The binder covers a largely helical surface of the target, UPF0200 protein SAMN04488063_0265 from Halobacteria. Charged side chains crowd this surface, interspersed with glycines and a few nonpolar residues, while loops and short stretches of strand complete the site.

Target sequence: MKVIGTVGLPGSGKGEAAAVAREEGVPVVTMGDVIREECRKRGLDPAEHHGEIATALREEDGPEAIAERSIPLVEEKLEVADVVLVDGLRSGVELECFEMAFGDEFVLASIEAPFEVRAERLLDRARDDSDSDREALKDREKRELGFGMGEAMDRADVRIENTDTLERFREQVSVLLREGPDGLQTTREVRE

The starting design is a helical minibinder of 81 residues: MKKIKTAEDAQEFMIERFLKILKKIDPKLVEEAKDFLEDFLPDDGDLFVIQVANEFKLSDEQYEILKKEMKKFVKEYEKKQ

Predicted starting complex, target first:
């Protein structure tokens, strides 16, 4: 195992998983980094040109352009690290790029939490009509599941549930990064 | 504003607009937003603004600036459809 991709609905904990990786010295490559690097190569400020450059890449090289451009960056990181975390994968097309490039060395992890947990985290700043905000969140998640995140989560090799303490979640991520999916299965079997 | 052809293009221009607003509010947040944006794609409503406010603990004033400016972009995008 050399490359771990993470998928999950908003509020599930992907950002915290990336934070664990960075704290443990595991390189993190994001799809947005590809766009920002392309802006830099062209002498453009990403804060001013992100959309322009992202659309140009897709027009020039197709829907997988950004994922394809991330692969050499991941390979470069693998020259100095045993594992790389890839963040920002959202579609089956992008997953296929990584599966083709890394084969069995690529592991897809789904980070999951119940709707109520995710809603509490995402809607902490209260408004006058919190039931309307919760319905908006449900509608957004339905769209993301239908656009490709649902397929991506279904294809995951391993699932990490973020339903207990933050400390326990972070430990599961750390085990995944160090030992791969087999480490998570061993951990669960011991705790039965 | 450049003509927006697809939903994917709209998302990337929403990210660009968001980064411009963050730069005006507090330039340090632009760098901090990189990981957030991999979790939370901009949408066409208030939910994204709420998510940003929670993540970066925006003051009420900063929240209202972001809310107002993101609504302007959504309205401009809708008129060009």
């Amino acid at each position: 195992m050399k490359v771990i991709g993470t998928v999950g609905l908003p509020g599930s904990g992907k950002g915290e998983a990336a934070a664990v990786a960075r704290e443990e010295g595991v390189p993190v490559v994001t799809m947005g980094d590809v766009i920002r690097e392309e802006c830099r190569k062209r002498g453009l400020d990403p804060a001013e040109h992100h959309g322009e450059i992202a659309t140009a890449l897709r027009e020039e090289d197709g829907p997988e352009a950004i994922a394809e451009r991330s692969i050499p960056l991941v390979e470069e990181k693998l020259e100095v690290a045993d594992v790389v975390l890839v963040d920002g994968l959202r579609s089956g097309v992008e997953l296929e790029c990584f599966e083709m490039a890394f084969g069995d060395e690529f592991v897809l992890a789904s980070i999951e939490a119940p709707f109520e947990v995710r809603a509490e985290r995402l809607l902490d700043r209260a408004r006058d009509d919190s039931d309307s905000d919760r319905e908006a969140l449900k509608d957004r998640e339905k769209r993301e599941l239908g656009f490709g995140m649902g397929e991506a989560m279904d294809r995951a090799d391993v699932r990490i549930e973020n339903t207990d303490t933050l400390e326990r979640f972070r430990e599961q991520v750390s085990v995944l990064l160090r030992e791969g999916p087999d480490g998570l299965q061993t951990t669960r079997e011991v705790r039965e | 504003m450049k003509k927006i052809k697809t939903a994917e293009d709209a998302q990337e221009f929403m990210i660009e607009r968001f980064l411009k607003i963050l730069k005006k509010i507090d330039p340090k947040l632009v760098e901090e937003a990189k990981d957030f944006l991999e979790d939370f794609l901009p949408d066409d409503g208030d939910l994204f603004v709420i998510q940003v406010a929670n993540e970066f603990k925006l003051s009420d004033e900063q929240y209202e600036i972001l809310k107002k400016e993101m609504k302007k972009f959504v309205k401009e995008y809708e008129k060009k459809q």

All structures here, and all verdicts on whether a change helps, harms or preserves binding, are computed rather than measured. Each variant is made from the running best, initially the starting design, and compared with it. Target residues are always labelled as such; all others belong to the binder.

## Variant 1: L41V+L58H

Both leucines sit in loops. L41 rests against target R90 and makes a backbone hydrogen bond to target R140, while the backbone of L58 bonds to target R125. With L41V+L58H, predicted binding weakens. The variant has no reliable placement on the target, so neither change can be singled out, and the starting design stays.

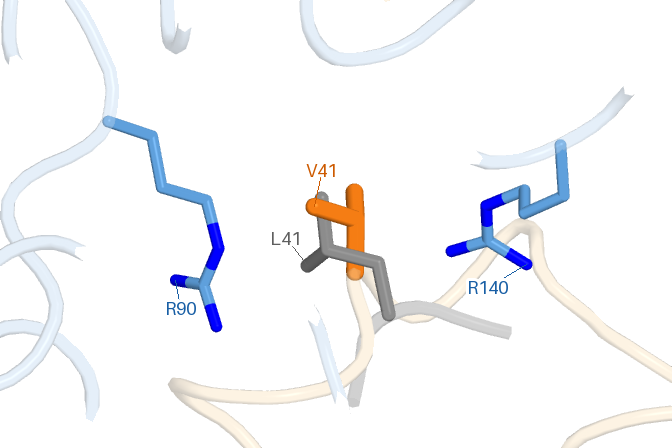
L41V laid onto the earlier pose near target R90 and R140, with the old side chain gray, the new one orange and target residues blue. Dashes in these pictures mark polar contacts in a single prediction; the text goes by what most predictions agree on, which may be fewer bonds.

## Variant 2: D9E+E38M

D9, in helix 1, touches target T55. E38, in helix 2, contacts target T30 and G88, hydrogen-bonds to the backbone of target G32 and forms a salt bridge with target R90. For the D9E+E38M variant, the computed strength of binding shrinks. Its pose is uncertain. Methionine cannot keep the salt bridge, but the longer acid at position 9 could equally be responsible.

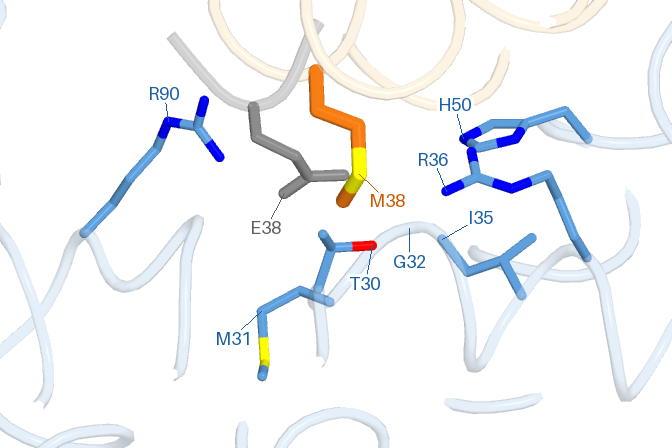
E38M superimposed on the earlier pose, among target T30, M31, G32, I35 and R90.

## Variant 3: L37E

L37, in helix 2, hydrogen-bonds to target R90 through its backbone. The prediction for L37E on the target is a probable wash. E37 forms a salt bridge with target R36, but F40 loses its packing against target P10 and L122. Such gains and losses may cancel, and the change is not kept.

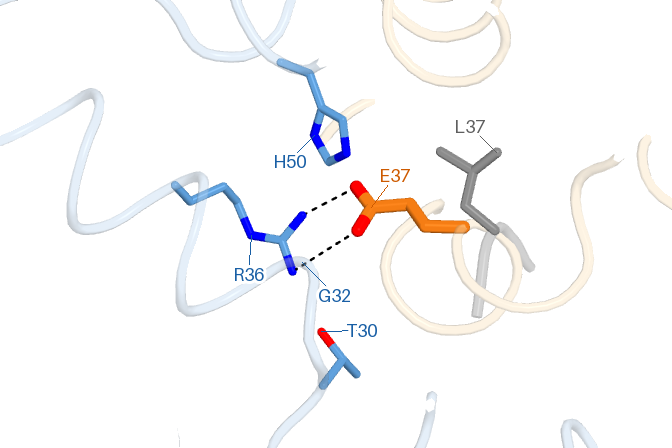
L37E beside target T30, G32, R36 and H50.

## Variant 4: E16R+E38Y+L41F+A53F

E16, in helix 1, hydrogen-bonds to the backbone of target H50, G51 and E52. E38 and L41 both engage target R90, and A53, in helix 3, touches target R125. Modelled with the target, E16R+E38Y+L41F+A53F is seemingly a weaker binder, and no dependable pose emerges. Arginine cannot accept hydrogen bonds from backbone amides as a carboxylate does, which is one plausible cost; three new aromatic rings may also crowd the interface.

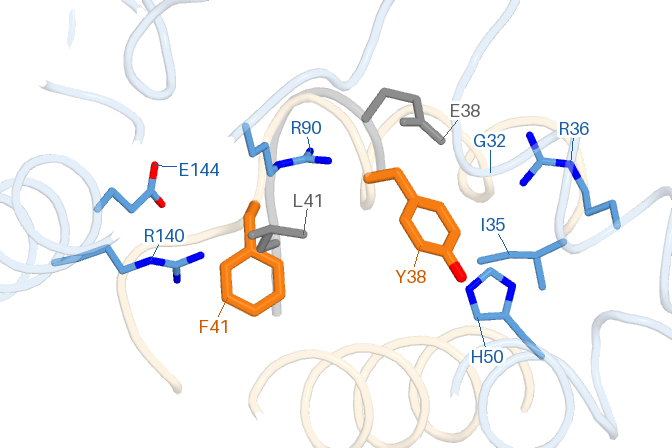
E38Y and L41F laid onto the earlier pose, near target I35, H50, R90 and R140.

## Variant 5: F13T+L37D

The binder is changed by F13T+L37D, replacing a helix 1 ring that lies on target G51 and E52 and the leucine whose backbone bonds to target R90. What follows for predicted binding is impairment. The new contacts cannot be trusted. Both threonine and aspartate are poor helix formers, so the cost might lie partly in the binder's own fold.

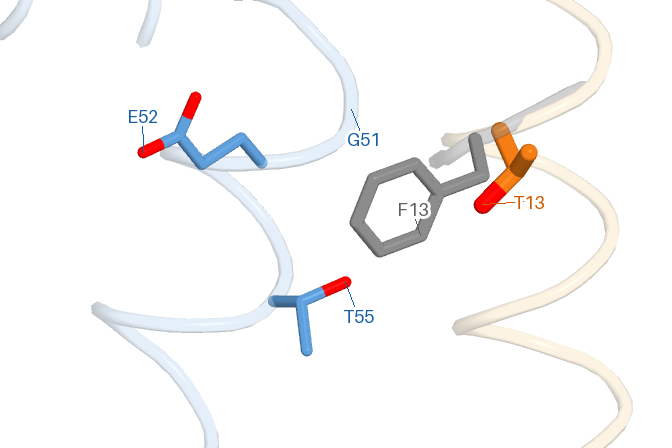
F13T with target G51, E52 and T55.

## Variant 6: E8Q+E12D+E31D+K34Q

In helix 1, E8 grazes target R58, while E12 pairs with that arginine and hydrogen-bonds to target H50. In helix 2, E31 has no lasting contact, and K34 lies against the like-charged target R36. With E8Q+E12D+E31D+K34Q, predicted binding improves, and this becomes the running best.

Q34 hydrogen-bonds to target R36 and H50, and D31 adds a backbone hydrogen bond to target R36. Q8 settles against target R58, while D12 keeps the salt bridge and hydrogen bond of its predecessor. Replacing repulsion with hydrogen bonding at position 34 is an attractive explanation, though the four changes are not separated.

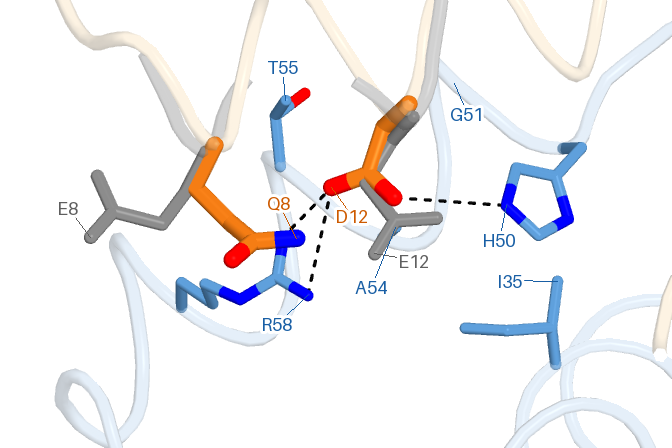
E12D and E8Q near target H50, A54, T55 and R58.

## Variant 7: Q11Y+D12E+I15K+D35E

In helix 1, Q11 only brushes target R90, and D12 and I15 both contact target H50. D35, in helix 2, hydrogen-bonds to target T30 and pairs with target R36. The prediction for Q11Y+D12E+I15K+D35E is a large impairment, with no credible pose. Glutamate at position 12 is compatible with the starting complex, so suspicion falls more on the others, such as the charge that I15K brings to a packing position.

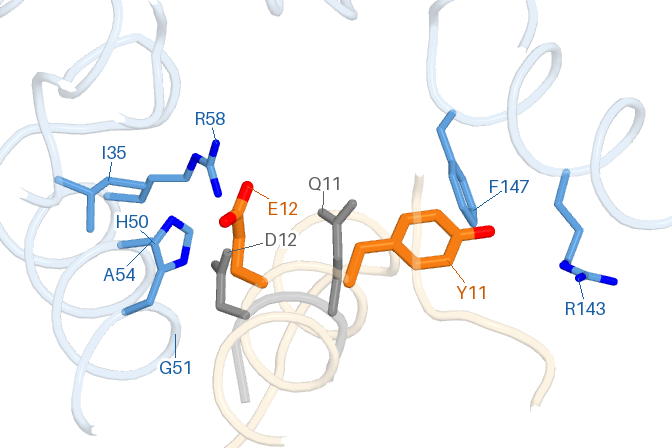
D12E and Q11Y with target H50, R58, R143 and F147.

## Variant 8: L19A+Y63K

L19, in helix 1, leans on target A47, and Y63, in helix 4, lies against target R125. The modelled L19A+Y63K variant appears to be a far weaker binder, and its position on the target is unresolved. Alanine offers less nonpolar surface, and lysine would put a positive charge near an arginine; either could contribute.

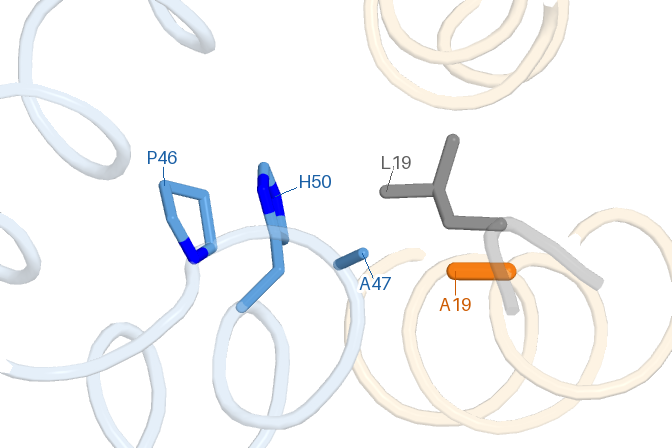
L19A beside target P46, A47 and H50.

## Variant 9: D12Q+E16H+D43E+D60Y

D12, the loop residue D43 and D60 of helix 4 form salt bridges with target R58, R143 and R125, respectively. E16 bonds to the backbone of target G51 and E52. The binder is changed by D12Q+E16H+D43E+D60Y, and what follows is a steep fall in predicted binding. There is no trustworthy pose to inspect, but removing three carboxylates that each have a partner is a plausible cause.

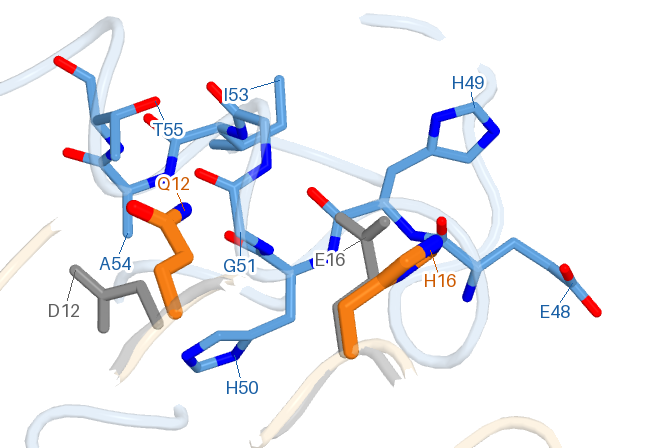
D12Q and E16H overlaid on the earlier pose, along target residues E48 to T55.

## Variant 10: E55Q

E55, in helix 3, makes no persistent contact with the target. With E55Q, computed binding improves, and the change is carried forward. Q55 has no steady partner either, so its own contacts do not explain the gain. Elsewhere, F40 now meets target P10 and L122, and E38 meets target H50, while D44 loses target R140. Removing the charge may act indirectly on how the binder sits.

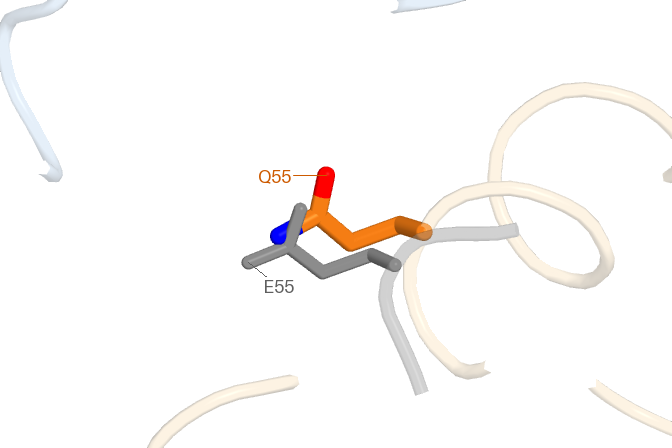
E55Q, with no target residue near enough to be drawn.

## Variant 11: E38M+F40L

In helix 2, E38 bonds to the backbone of target G32 and touches target H50, while F40 contacts target P10, L122 and R140. For the E38M+F40L variant, the predicted strength of binding grows greatly, making it the running best.

M38 nestles among target M31, G32, I35 and H50 and retains the backbone hydrogen bond to target R90. L40 keeps only target P10, which L41 now also touches. A flexible, nonpolar methionine probably suits this patch better than a carboxylate does. Yet E38M also appears in the unfavorable variant 2, so any benefit may depend on its companions or on the intervening changes, and F40L may share the credit.

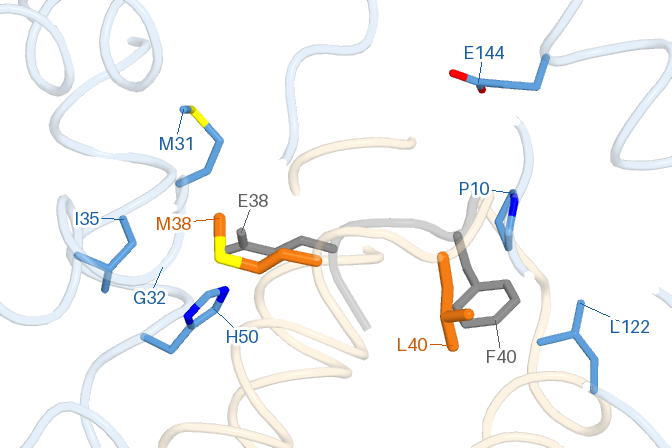
E38M and F40L among target P10, M31, G32, I35, H50 and L122.

## Variant 12: Q11Y+L19V+K20R+D35T

Q11 has no stable partner, L19 touches target A47 and H50, and K20 touches target E48. D35 links target T30 and R36. The computed verdict on Q11Y+L19V+K20R+D35T is a probable impairment, so the variant is set aside.

R20 gains a salt bridge with target E48, and Y11 finds no partner. However, T35 keeps target T30 without the bridge to target R36, and both V19 and D12 lose target H50. These losses seem to outweigh the gains.

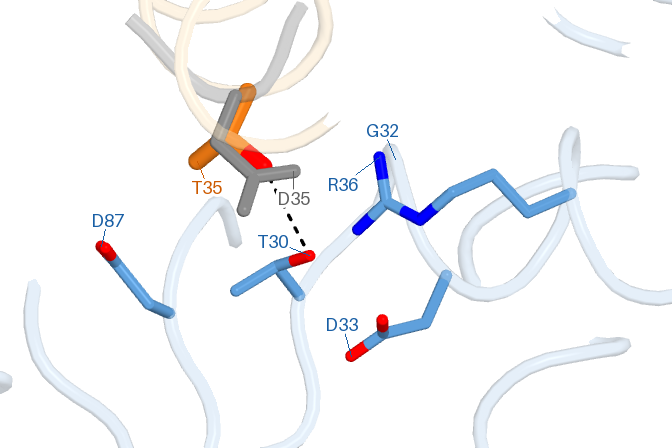
D35T with target T30, G32, D33, R36 and D87.

## Variant 13: P42S

P42, in the loop after helix 2, skims target R90, R140 and E144. Modelled in the complex, P42S is seemingly no different as a binder, and it is not adopted. S42 rests against target R140 as L41 lets go of it, suggesting that the loop merely exchanges contacts.

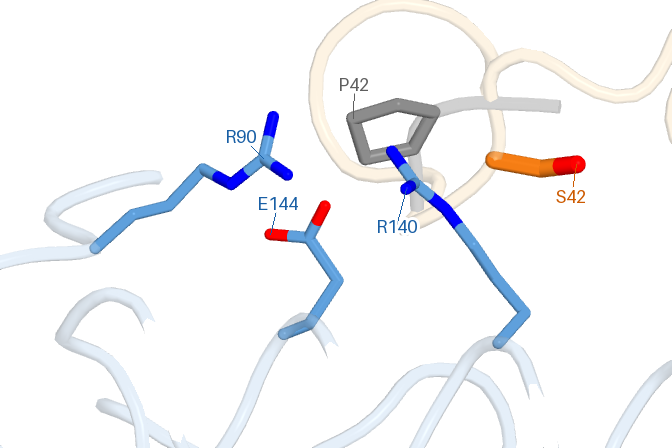
P42S near target R90, R140 and E144.

## Variant 14: Q51M

The binder is changed by Q51M, at a helix 3 position lying against target L122. What follows for predicted binding is no net effect, and the running best stands. M51 touches the same leucine, which suggests that this contact has little need of the glutamine's amide.

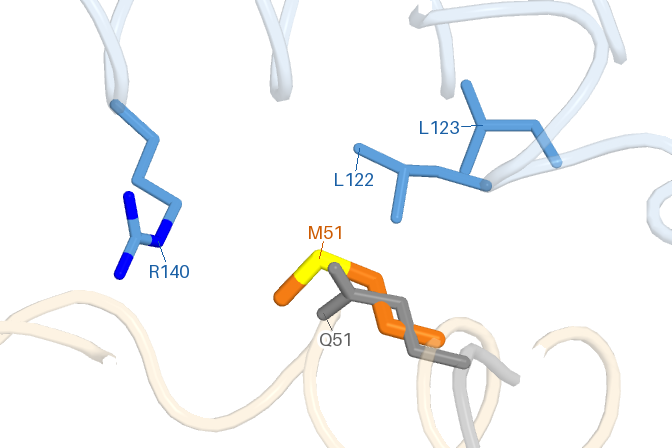
Q51M beside target L122, L123 and R140.

## Variant 15: L41N+Q51L

L41 contacts target P10, R140, E141 and E144, and Q51 sits against target L122. With L41N+Q51L, predicted binding holds steady, leaving the running best unchanged. N41 makes a backbone hydrogen bond to target R140 and touches target E144 and F147, while L51 keeps target L122. The loop apparently trades one set of contacts for a comparable one.

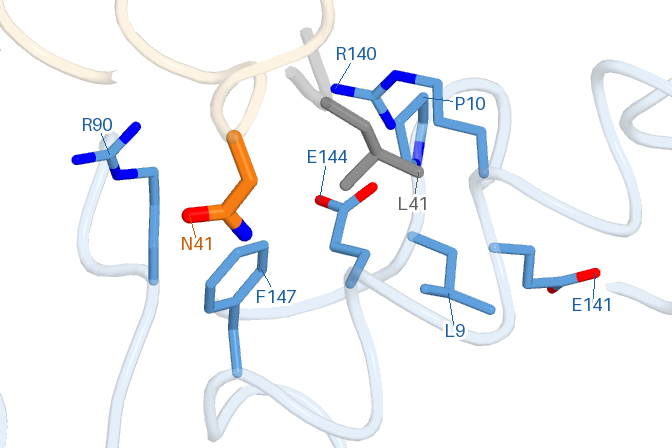
L41N among target P10, R140, E141, E144 and F147.

## Variant 16: R17Q+L41N+P42S+Q51L

R17, in helix 1, has no regular contact with the target. L41 and P42 lie by target R140 and E144, and Q51 by target L122. For the R17Q+L41N+P42S+Q51L variant, the expected strength of binding grows, and all four changes are kept.

S42 meets target R140, L51 meets target L122, and N41 makes only glancing contact. Q8 gains a backbone hydrogen bond to target R58, while F13 leaves target G51 and E52. These contacts do not clearly explain the gain. The loop and helix 3 changes are neutral in variants 13 and 15, so R17Q may help indirectly, or the changes may work only in combination.

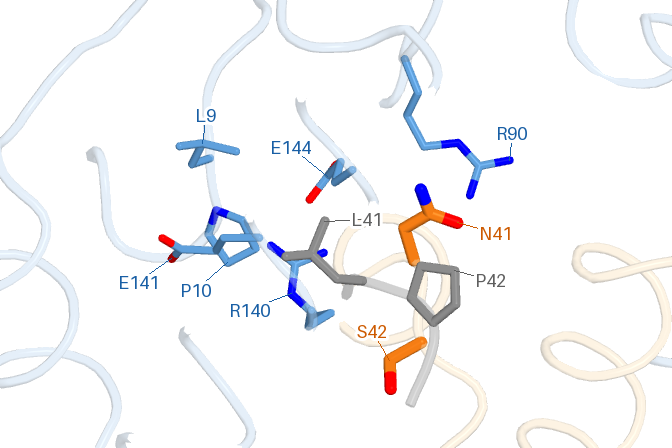
L41N and P42S near target P10, R90, R140 and E144.

## Variant 17: I15S+L19M

I15 and L19, a turn apart in helix 1, both press on target H50, and L19 also reaches target A47. The prediction for I15S+L19M is a probable impairment, so neither is kept. S15 hydrogen-bonds to target H50, but D12 loses its hold on that histidine, and M19 keeps target H50 while losing target A47. The new bond seems a poor substitute for the earlier arrangement.

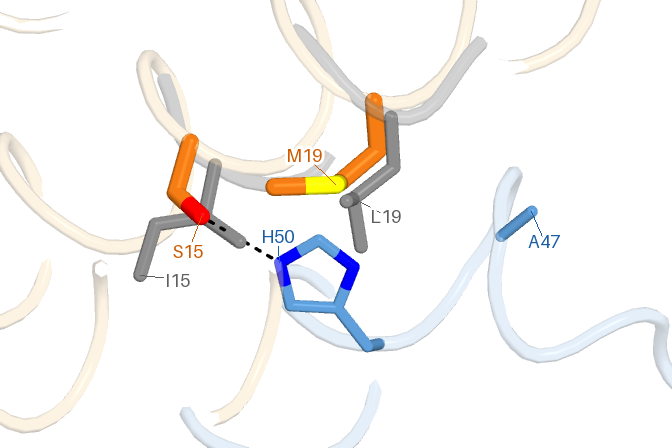
L19M and I15S beside target A47 and H50.

## The resulting design

The overall best is variant 16, which is predicted to bind far better than the starting design. It carries E8Q+E12D+R17Q+E31D+K34Q+E38M+F40L+L41N+P42S+Q51L+E55Q, and its interface is modelled with confidence.

Final sequence: MKKIKTAQDAQDFMIEQFLKILKKIDPKLVDEAQDFLMDLNSDDGDLFVILVANQFKLSDEQYEILKKEMKKFVKEYEKKQ

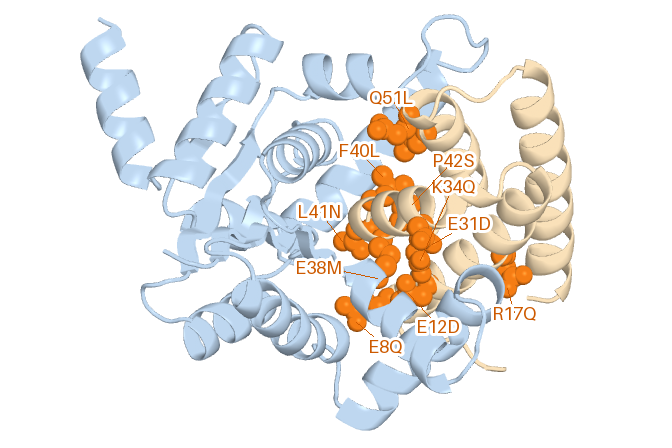
The whole final complex, with the target pale blue, the binder pale orange and the side chains that differ from the start as orange spheres.

## What this target wants

The predictions favor a binder that surrounds target H50 from two helices. Helix 1 supplies nonpolar bulk at I15 and L19, acids at D9 and D12 for target R58, and a carboxylate at E16 for the backbone of target H50 to E52. Helix 2 supplies a neutral hydrogen-bonding side chain at Q34, a short acid at D35 for target T30 and R36, and a flexible nonpolar one at M38 for target M31 and I35, accompanied by L40 on target P10. Most of these preferences are inferred from changes made in groups.

Position 42 is more forgiving, accepting proline or serine, and position 51 accepts glutamine, methionine or leucine against target L122. Residues without direct contact can matter too, as the predicted gain from E55Q shows.

The predictions argue against variants that shrink I15 or L19, put a charge at position 15, or remove the acids at positions 12, 16 and 35. They also suggest keeping positive charge away from target R36, and avoiding new polar contacts that come at the expense of the packing and hydrogen bonds around target H50.